# Shaping a minibinder for an OmpR/PhoB-type protein

The target is an OmpR/PhoB-type domain-containing protein from Enterococcus raffinosus, possibly represented here by only part of the full protein. The site is a mostly helical surface, with hydrophobic patches bordered by polar side chains and short loops.

Target sequence: MKPLLILTKNLLVEQTIQARLQELGYEVFCSETFLRKLYQRLNIKEVKENFQGVILNGTITDREAESIISTLEQQIPCFRKLDRDPTEQEEENIRKIGFCGWISDSQSSDRLRESLSTQFTTLDHQKNSQVSSLLQTSEELQKKNLQVFLRKLTNREWKFFQKLMEANGAIVSRTEMCLYIWEKAPNHSYLAQLSVLVKRIKGKLKSVGIDEESLETIWGKGYRLLLENSKEEKY

Starting binder: SDELEEEEARLAFAIRVLRRFSRRLVRRFARFVRRGWVTSGEQFREFRRILRGYRAAIRSSRREYAEVRRRRAQ

Here is the predicted structure of the unmutated complex.
């Protein structure tokens, strides 16, 4: 989960908004150094890769903000922080500069949460989403289609699948798979047969509603099976 | 027969796969509980329901496995 970045010329003025964002469940990083680097067109990649959004407060003029948003190529959501709610004219100018929204000191916590939730993910939301993903994936695997799939496999398909299951998500090389299935080193015929087995197993996974991309060919390395995986479990 | 032998082997494998998925579910859910990421009783009820489904599927497959073994012994 990526933090929010507050860019400011004066770190001391950010304590209140930092505390409010943290109370809403956001991780917050406040920096004058990143601001200076962005003026120099430095650290652009670090900002885009390490933060989910940027907040520009009143220490940064509209002209400066426009330059920063252009430097970031509009590839990261930027919010304008204001002392008070903008007028309709001010709101239009905020959009024209390239901000995706605004927040203000006068907003209630509920309004602040609402404004940010359209673009940003809280730490608690990310964590709870991983729980829901585990339960959903586990229920799909439980519901019957696995047993039907396993019964549809030929003997060679079954050996191939069994080897990948035993590897528990590790890559099994083509050499290792040939030794397991045929007890012989790879040759052109066996490599062609492995490709056919993969295609047939994928078709059978799809036929029972299991994501066929769970079986992966890793070019130059071998094969991998990721039935139980959630990408969000990397945390 | 060869058909019964093949059926026995596939049922044994299916039982192992179901047990692996069930153990992974328990391990990962317990980790999320220890981390404080499970926030509602609904998530606990959903976990228990899914786990009961796995246990039922395993019991059903074990009964079928025992029947195949009996037929092979005759």
């Amino acid at each position: 989960m990526k933090p929010l970045l507050i860019l400011t010329k004066n770190l001391l003025v950010e304590q209140t908004i930092q505390a409010r964002l943290q109370e809403l469940g956001y991780e917050v990083f406040c920096s004058e150094t990143f601001l200076r680097k962005l003026y120099q067109r430095l650290n652009i990649k670090e900002v885009k890769e390490n933060f989910q959004g940027v907040i520009l407060n009143g220490t940064i003029t509209d002209r400066e903000a426009e330059s920063i948003i252009s430097t970031l190529e509009q590839q990261i959501p930027c919010f304008r922080k204001l002392d008070r709610d903008p007028t309709e004219q001010e709101e239009e100018n905020i959009r024209k500069i390239g901000f995706c929204g605004w927040i203000s000191d006068s907003q209630s916590s509920d309004r602040l949460r609402e404004s940010l939730s359209t673009q940003f993910t809280t730490l608690d939301h990310q964590k709870n989403s991983q729980v829901s993903s585990l339960l959903q994936t586990s229920e799909e695997l439980q519901k019957k289609n696995l047993q039907v799939f396993l019964r549809k496999l030929t003997n060679r398909e079954w050996k191939f699948f069994q080897k990948l299951m035993e590897a528990n998500g590790a890559i099994v090389s083509r050499t290792e798979m040939c030794l397991y299935i045929w007890e012989k080193a790879p040759n052109h015929s066996y490599l062609a047969q492995l490709s056919v087995l993969v295609k047939r197993i994928k078709g059978k996974l799809k036929s029972v509603g299991i994501d066929e991309e769970s079986l992966e060919t890793i070019w130059g390395k071998g094969y991998r099976l990721l039935l139980e995986n959630s990408k969000e479990e990397k945390y | 027969s060869d058909e019964l032998e093949e059926e026995e082997a596939r049922l044994a494998f299916a039982i192992r796969v179901l047990r692996r998925f069930s153990r992974r579910l328990v391990r990962r859910f317990a980790r999320f509980v220890r981390r404080g990421w499970v926030t509602s009783g609904e998530q606990f009820r959903e976990f228990r329901r899914i786990l009961r489904g796995y246990r039922a599927a395993i019991r059903s497959s074990r009964r079928e496995y025992a029947e195949v073994r009996r037929r092979r012994a005759q």

The binder has 74 residues, so any higher residue number below belongs to the target. Its first helix runs from the target's Trp158 past Leu146 to Val131, while its second lies against Leu135, Ser138 and Gln142.

All structures and outcomes here are computational predictions, not laboratory measurements. Each variant is built on and compared with the incumbent, the best design so far.

## 1. F47W and I50R

With F47W and I50R, the modelled interface deteriorates sharply. Phe47 and Ile50 both rest on Leu135 in the starting design, but the variant has no reliable placement on the target. Added bulk and charge may disrupt this hydrophobic contact.

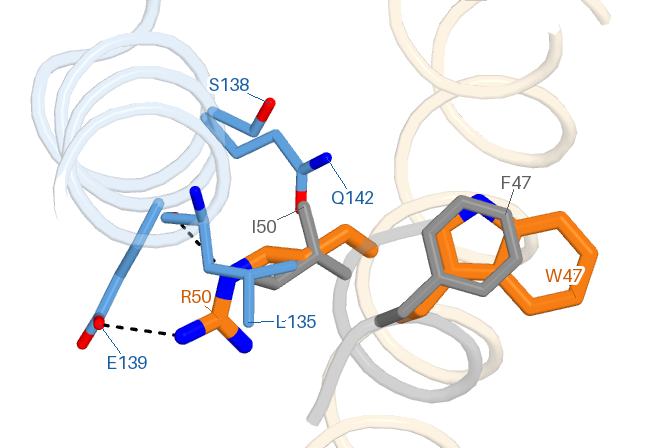
F47W and I50R near Leu135, Ser138 and Glu139, with old side chains gray, new ones orange and target residues blue. Only one of the repeated predictions is pictured each time, with dashes for its possible hydrogen bonds; only those that persist from model to model count as bonds in the text.

## 2. F13V, L18Y and F21L

The modelled interaction gets much stronger with F13V, L18Y and F21L, and this variant becomes the incumbent. Tyr18 keeps leucine's contact with Leu146 and adds a hydrogen bond to the Lys144 backbone. Val13 still meets Leu150, Trp158 and Phe161, while Leu21 retains only Leu141 among its former neighbors. Smaller side chains may let the helix seat better, but no single substitution can take the credit.

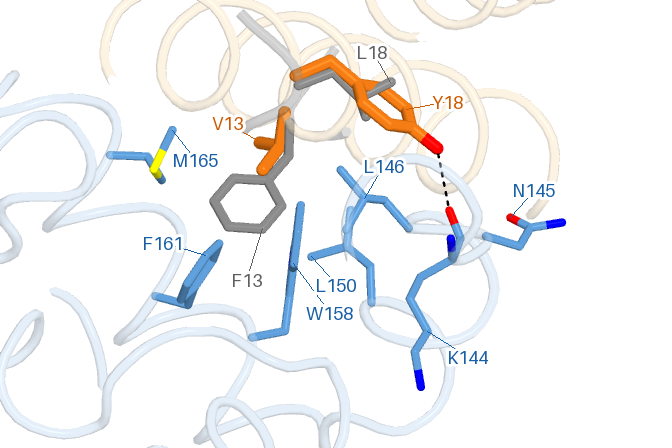
F13V and L18Y near Lys144, Leu146 and Trp158, with the old binder overlaid on the new pose.

## 3. V13I and Q43L

V13I with Q43L leaves the modelled interaction essentially unchanged, so the incumbent stays. Ile13 extends its packing to Gln162 and Met165, while Leu43 gives up the hydrogen bond to Asn128 and contact with Leu135. The effects may cancel, or both may be small.

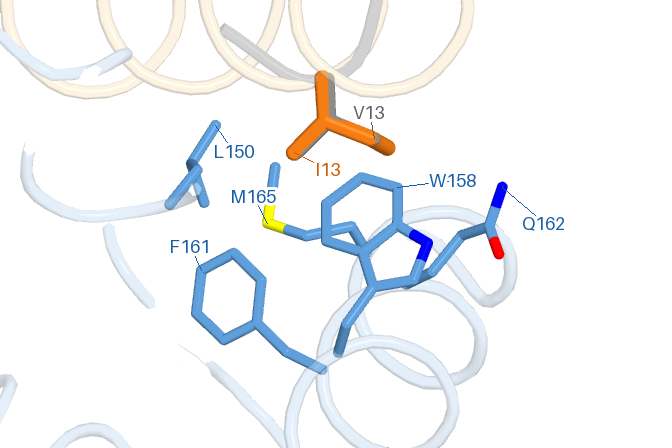
V13I among Leu150, Trp158, Phe161 and Met165.

## 4. Y18S, R24H and R35F

Combining Y18S, R24H and R35F is computed to be strongly unfavorable. Ser18 loses both the Lys144 hydrogen bond and the Leu146 packing, probably because it is too short. His24 still contacts Glu228, and position 35 is peripheral with either residue, making serine the likeliest cause.

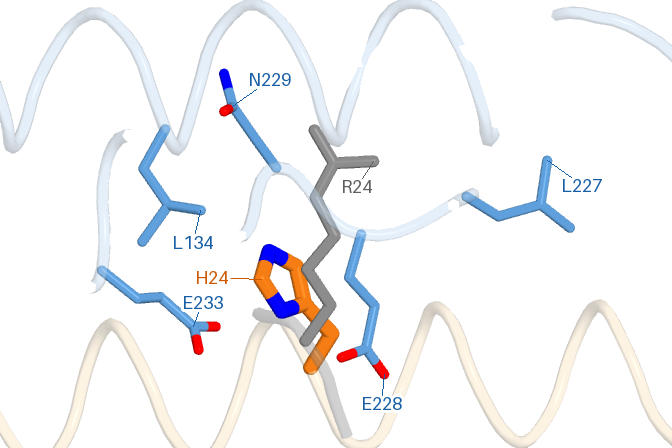
R24H beside Leu227 and Glu228.

## 5. L21F and Q43N

The variant carrying L21F and Q43N underperforms in silico. Phe21 reaches beyond Leu141 to Ile210 and Leu227, but Val17 loses Phe161 and Leu227, suggesting that the ring displaces its neighbor. The shorter Asn43 also loses the Asn128 hydrogen bond.

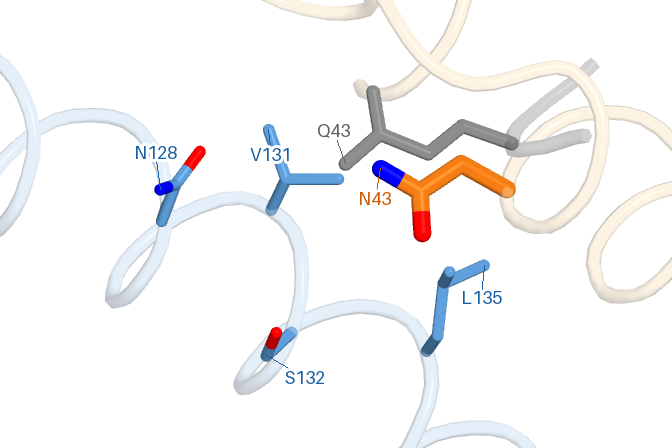
Q43N near Asn128, Val131 and Leu135.

## 6. Y18L and R31E

Y18L and R31E make the modelled interaction much weaker. Leu18 still packs against Leu146 but has no hydroxyl to offer the Lys144 backbone. Glu31 loses arginine's contact with Glu233, and the salt bridge from Arg27 to Glu228 disappears. An acid may be unwelcome near these glutamates.

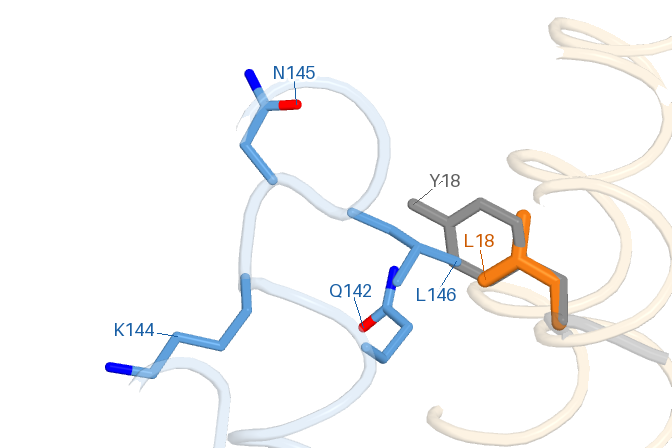
Y18L beside Lys144 and Leu146.

## 7. R27E, Q43N and E64K

Together, R27E, Q43N and E64K are expected to hurt considerably. Reversing the charge at position 27 removes the Glu228 salt bridge and plausibly introduces repulsion. Asn43 and Lys64 lose their predecessors' hydrogen bonds to Asn128 and Gln147, respectively.

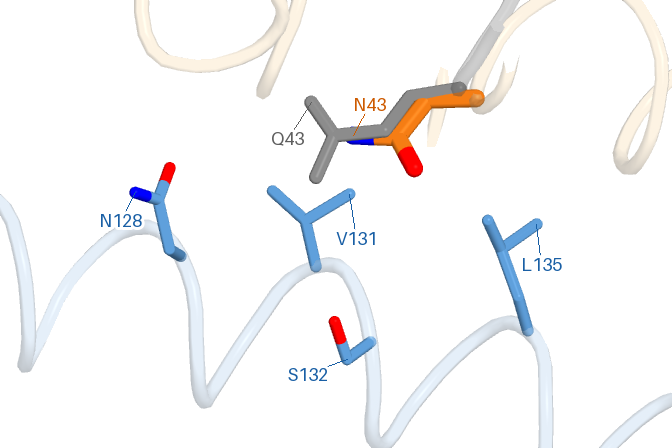
Q43N alongside Asn128, Val131 and Leu135.

## 8. A14H and V17I

The modelled interface deteriorates with A14H and V17I. Ile17 keeps the same hydrophobic partners as valine. His14 presses against Gln147, which alanine only grazes, and both Leu11 and Glu64 lose their contacts with that residue. Crowding by histidine is a plausible explanation.

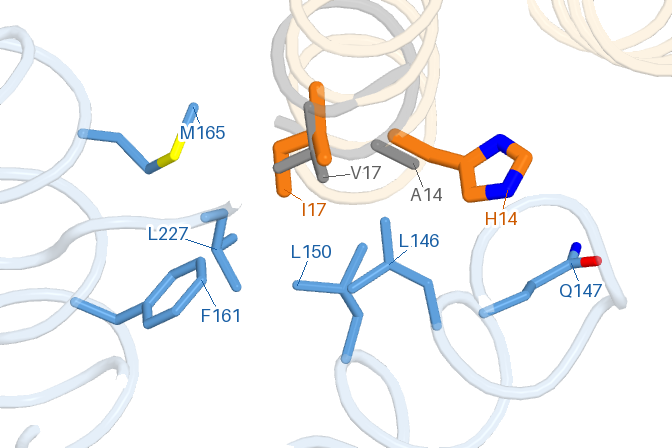
A14H and V17I near Leu146, Gln147 and Phe161.

## 9. A14M, T39N and Q43I

A14M, T39N and Q43I underperform by a wide margin in silico. Met14 packs against Gln147 and Leu150, while Arg10 and Leu11 lose contacts in the same area, again suggesting little room at position 14. Asn39 gives up a marginal contact with Asn128, and Ile43 cannot hydrogen-bond to it.

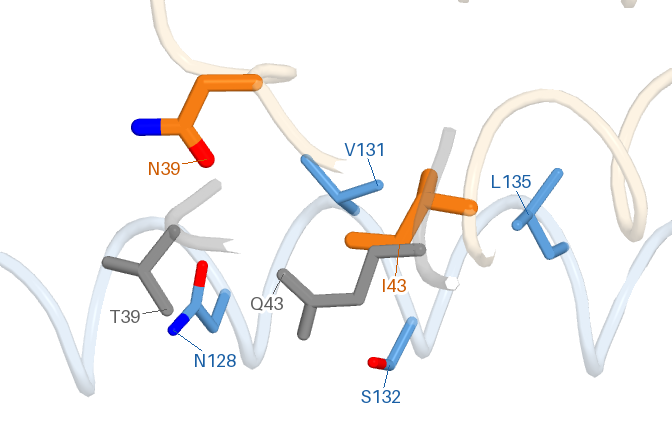
T39N and Q43I near Asn128, Val131 and Leu135.

## 10. A9Q, Y18E and V38A

The combination of A9Q, Y18E and V38A is computed to be unfavorable. Gln9 stays at the fringe, and Ala38 still touches Val131. The clearest change is Glu18, which loses the Lys144 hydrogen bond and only brushes Leu146. A carboxylate is a poor substitute for a ring against leucine.

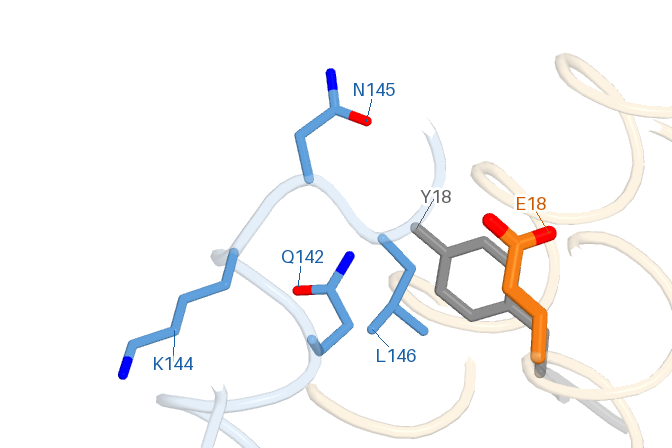
Y18E beside Lys144 and Leu146.

## 11. A9F and F32N

After A9F and F32N, the modelled interaction is far weaker, and no dependable binding pose emerges. Asparagine removes the ring that covers Gln130, Val131 and Leu134, while phenylalanine at position 9 might crowd Trp158. Either could be responsible.

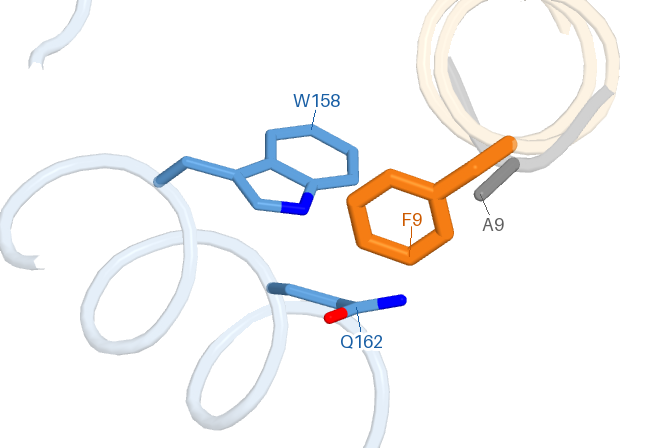
A9F near Trp158 and Gln162, with the variant overlaid on the earlier design's pose.

## 12. V13F, Y18L and Q43E

V13F, Y18L and Q43E cause a large deterioration in the modelled interface. Phe13 regains contact with Gln162, but Leu18 loses the Lys144 hydrogen bond and most of its hold on Leu146. Glu43 no longer bonds to Asn128. The result fits a preference for the incumbent's valine and tyrosine without separating their roles.

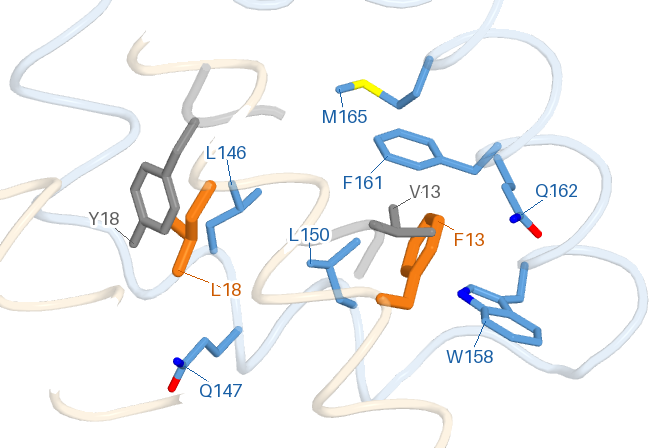
V13F and Y18L near Leu146, Leu150 and Trp158.

## 13. L11I and V17I

L11I with V17I outperforms the incumbent in silico and replaces it. Ile11 still contacts Gln147, and Ile17 still meets Leu146, Phe161, Met165 and Leu227, while Val13 gains Met165. With so little change in contacts, snugger filling of the same pocket is only an inference. V17I also appears in variant 8, which adds to the suspicion of His14 there.

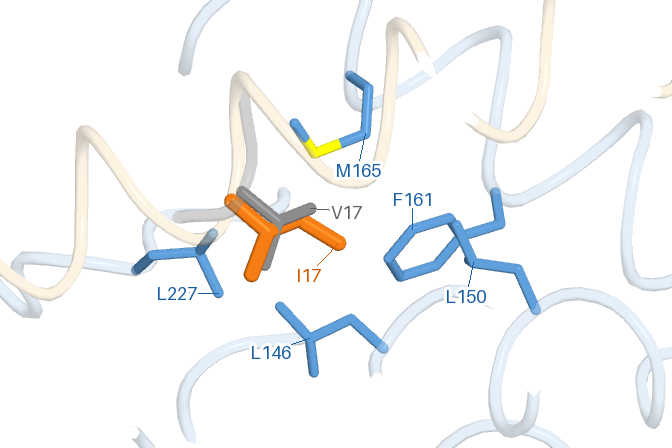
V17I among Leu146, Phe161, Met165 and Leu227.

## 14. F29Y, R35P and E64K

Introducing F29Y, R35P and E64K is expected to hurt substantially. Tyr29 contacts Val131 in place of Leu135, and Lys64 loses the hydrogen bond to Gln147. Position 35 has no stable target contact before or after, but proline could distort the end of the first helix.

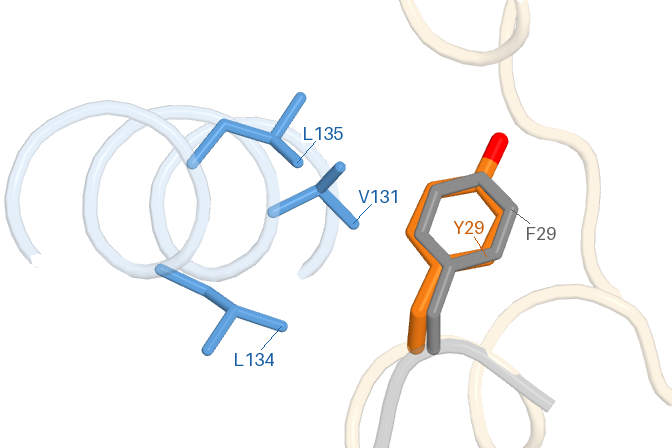
F29Y near Val131, Leu134 and Leu135.

## 15. A9P, Y18L and R31E

The modelled interaction weakens greatly with A9P, Y18L and R31E. Leu18 keeps its packing but forfeits the backbone hydrogen bonds that tyrosine now makes to Lys144 and Leu146. Glu31 loses a faint contact with Glu232, and Pro9 may strain the helix. The outcome echoes variant 6, which shares Y18L and R31E.

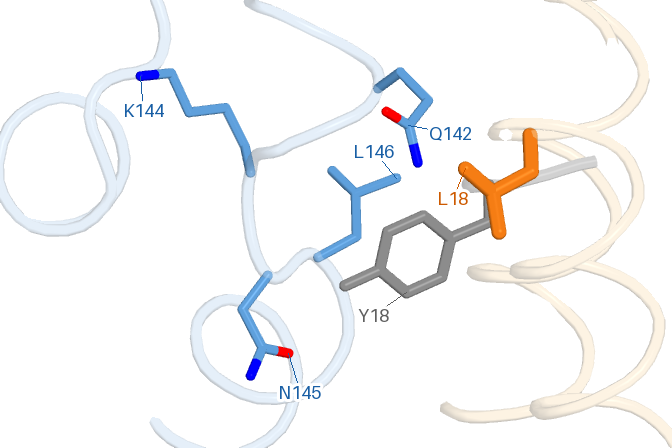
Y18L near the backbone of Lys144 and Leu146.

## 16. I17K and G53Q

I17K and G53Q are computed to be highly unfavorable, leaving the binder without a credible pose. Lysine would bring a charge into the hydrophobic pocket that holds Ile17. Glutamine adds bulk where the Gly53 backbone comes close enough to hydrogen-bond with Gln142.

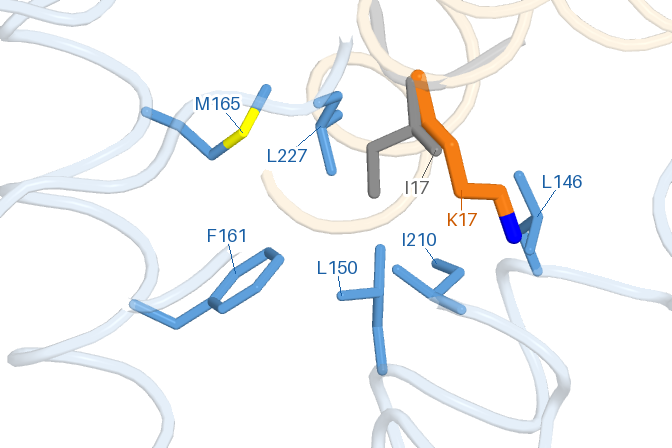
I17K near Leu146, Phe161 and Met165, with the variant overlaid on the earlier design's pose.

## 17. L21F, L25V and F32M

With L21F, L25V and F32M, the modelled interface deteriorates markedly. Phe21 again reaches Ile210 and Leu227 without an overall benefit. The shorter Val25 only skims Leu134 and Ser138, and Tyr54 loses its packing on Ser138. Met32 keeps phenylalanine's partners, so the clearer loss lies around position 25.

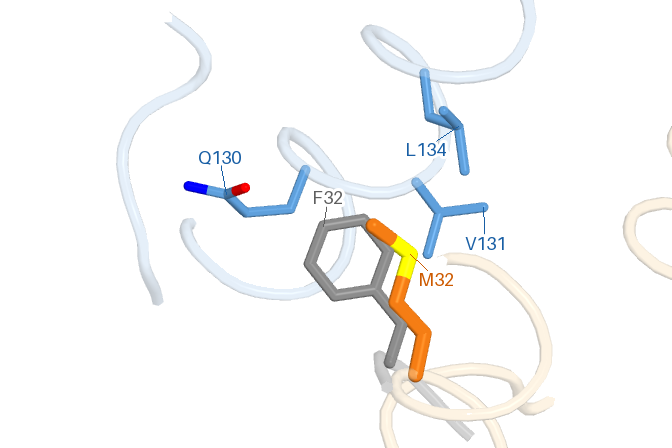
F32M beside Gln130, Val131 and Leu134.

## What the predictions favor

The best design is variant 13, which carries L11I, F13V, V17I, L18Y and F21L. Its interface is confidently modelled, and its predicted interaction is much stronger than the starting design's.

Final binder: SDELEEEEARIAVAIRIYRRLSRRLVRRFARFVRRGWVTSGEQFREFRRILRGYRAAIRSSRREYAEVRRRRAQ

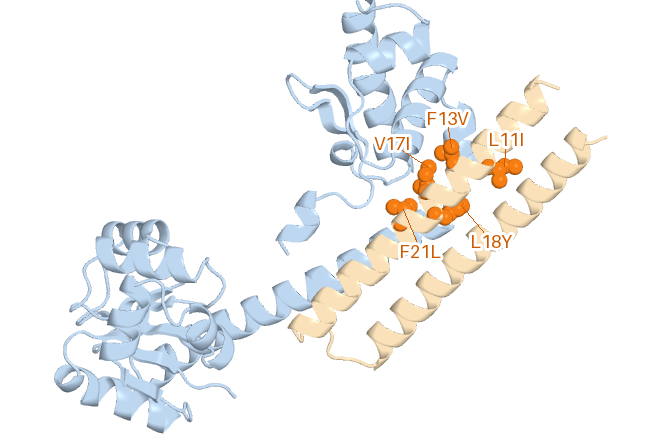
The final complex, with the target pale blue, the binder pale orange and side chains that differ from the start shown as orange spheres.

Because every variant combines substitutions, preferences at single positions remain inferences. Along the first helix, the predictions favor moderately sized hydrophobic residues: valine or possibly isoleucine at 13 against Leu150 and Trp158, isoleucine at 17 against Phe161 and Met165, and leucine at 21 against Leu141. Ile11 and a small Ala14 suit the space beside Gln147. Tyrosine at 18 both packs on Leu146 and bonds to the target's backbone, and every variant replacing it fares worse.

Further along, the favored design covers Val131, Leu134 and Leu135 with the hydrophobic Leu25, Phe29, Phe32 and Ile50. Gly53 allows a close approach to Gln142. At the edges, Arg27 pairs with Glu228, while Gln43 and Glu64 hydrogen-bond to Asn128 and Gln147, although the Gln43 bond may be dispensable.

The predictions argue against charges at 17 or 50, bulk at 14, phenylalanine at 21, acids at 27 or 31, and proline in the first helix. They favor side chains that fit alongside their neighbors over those that simply touch more of the target.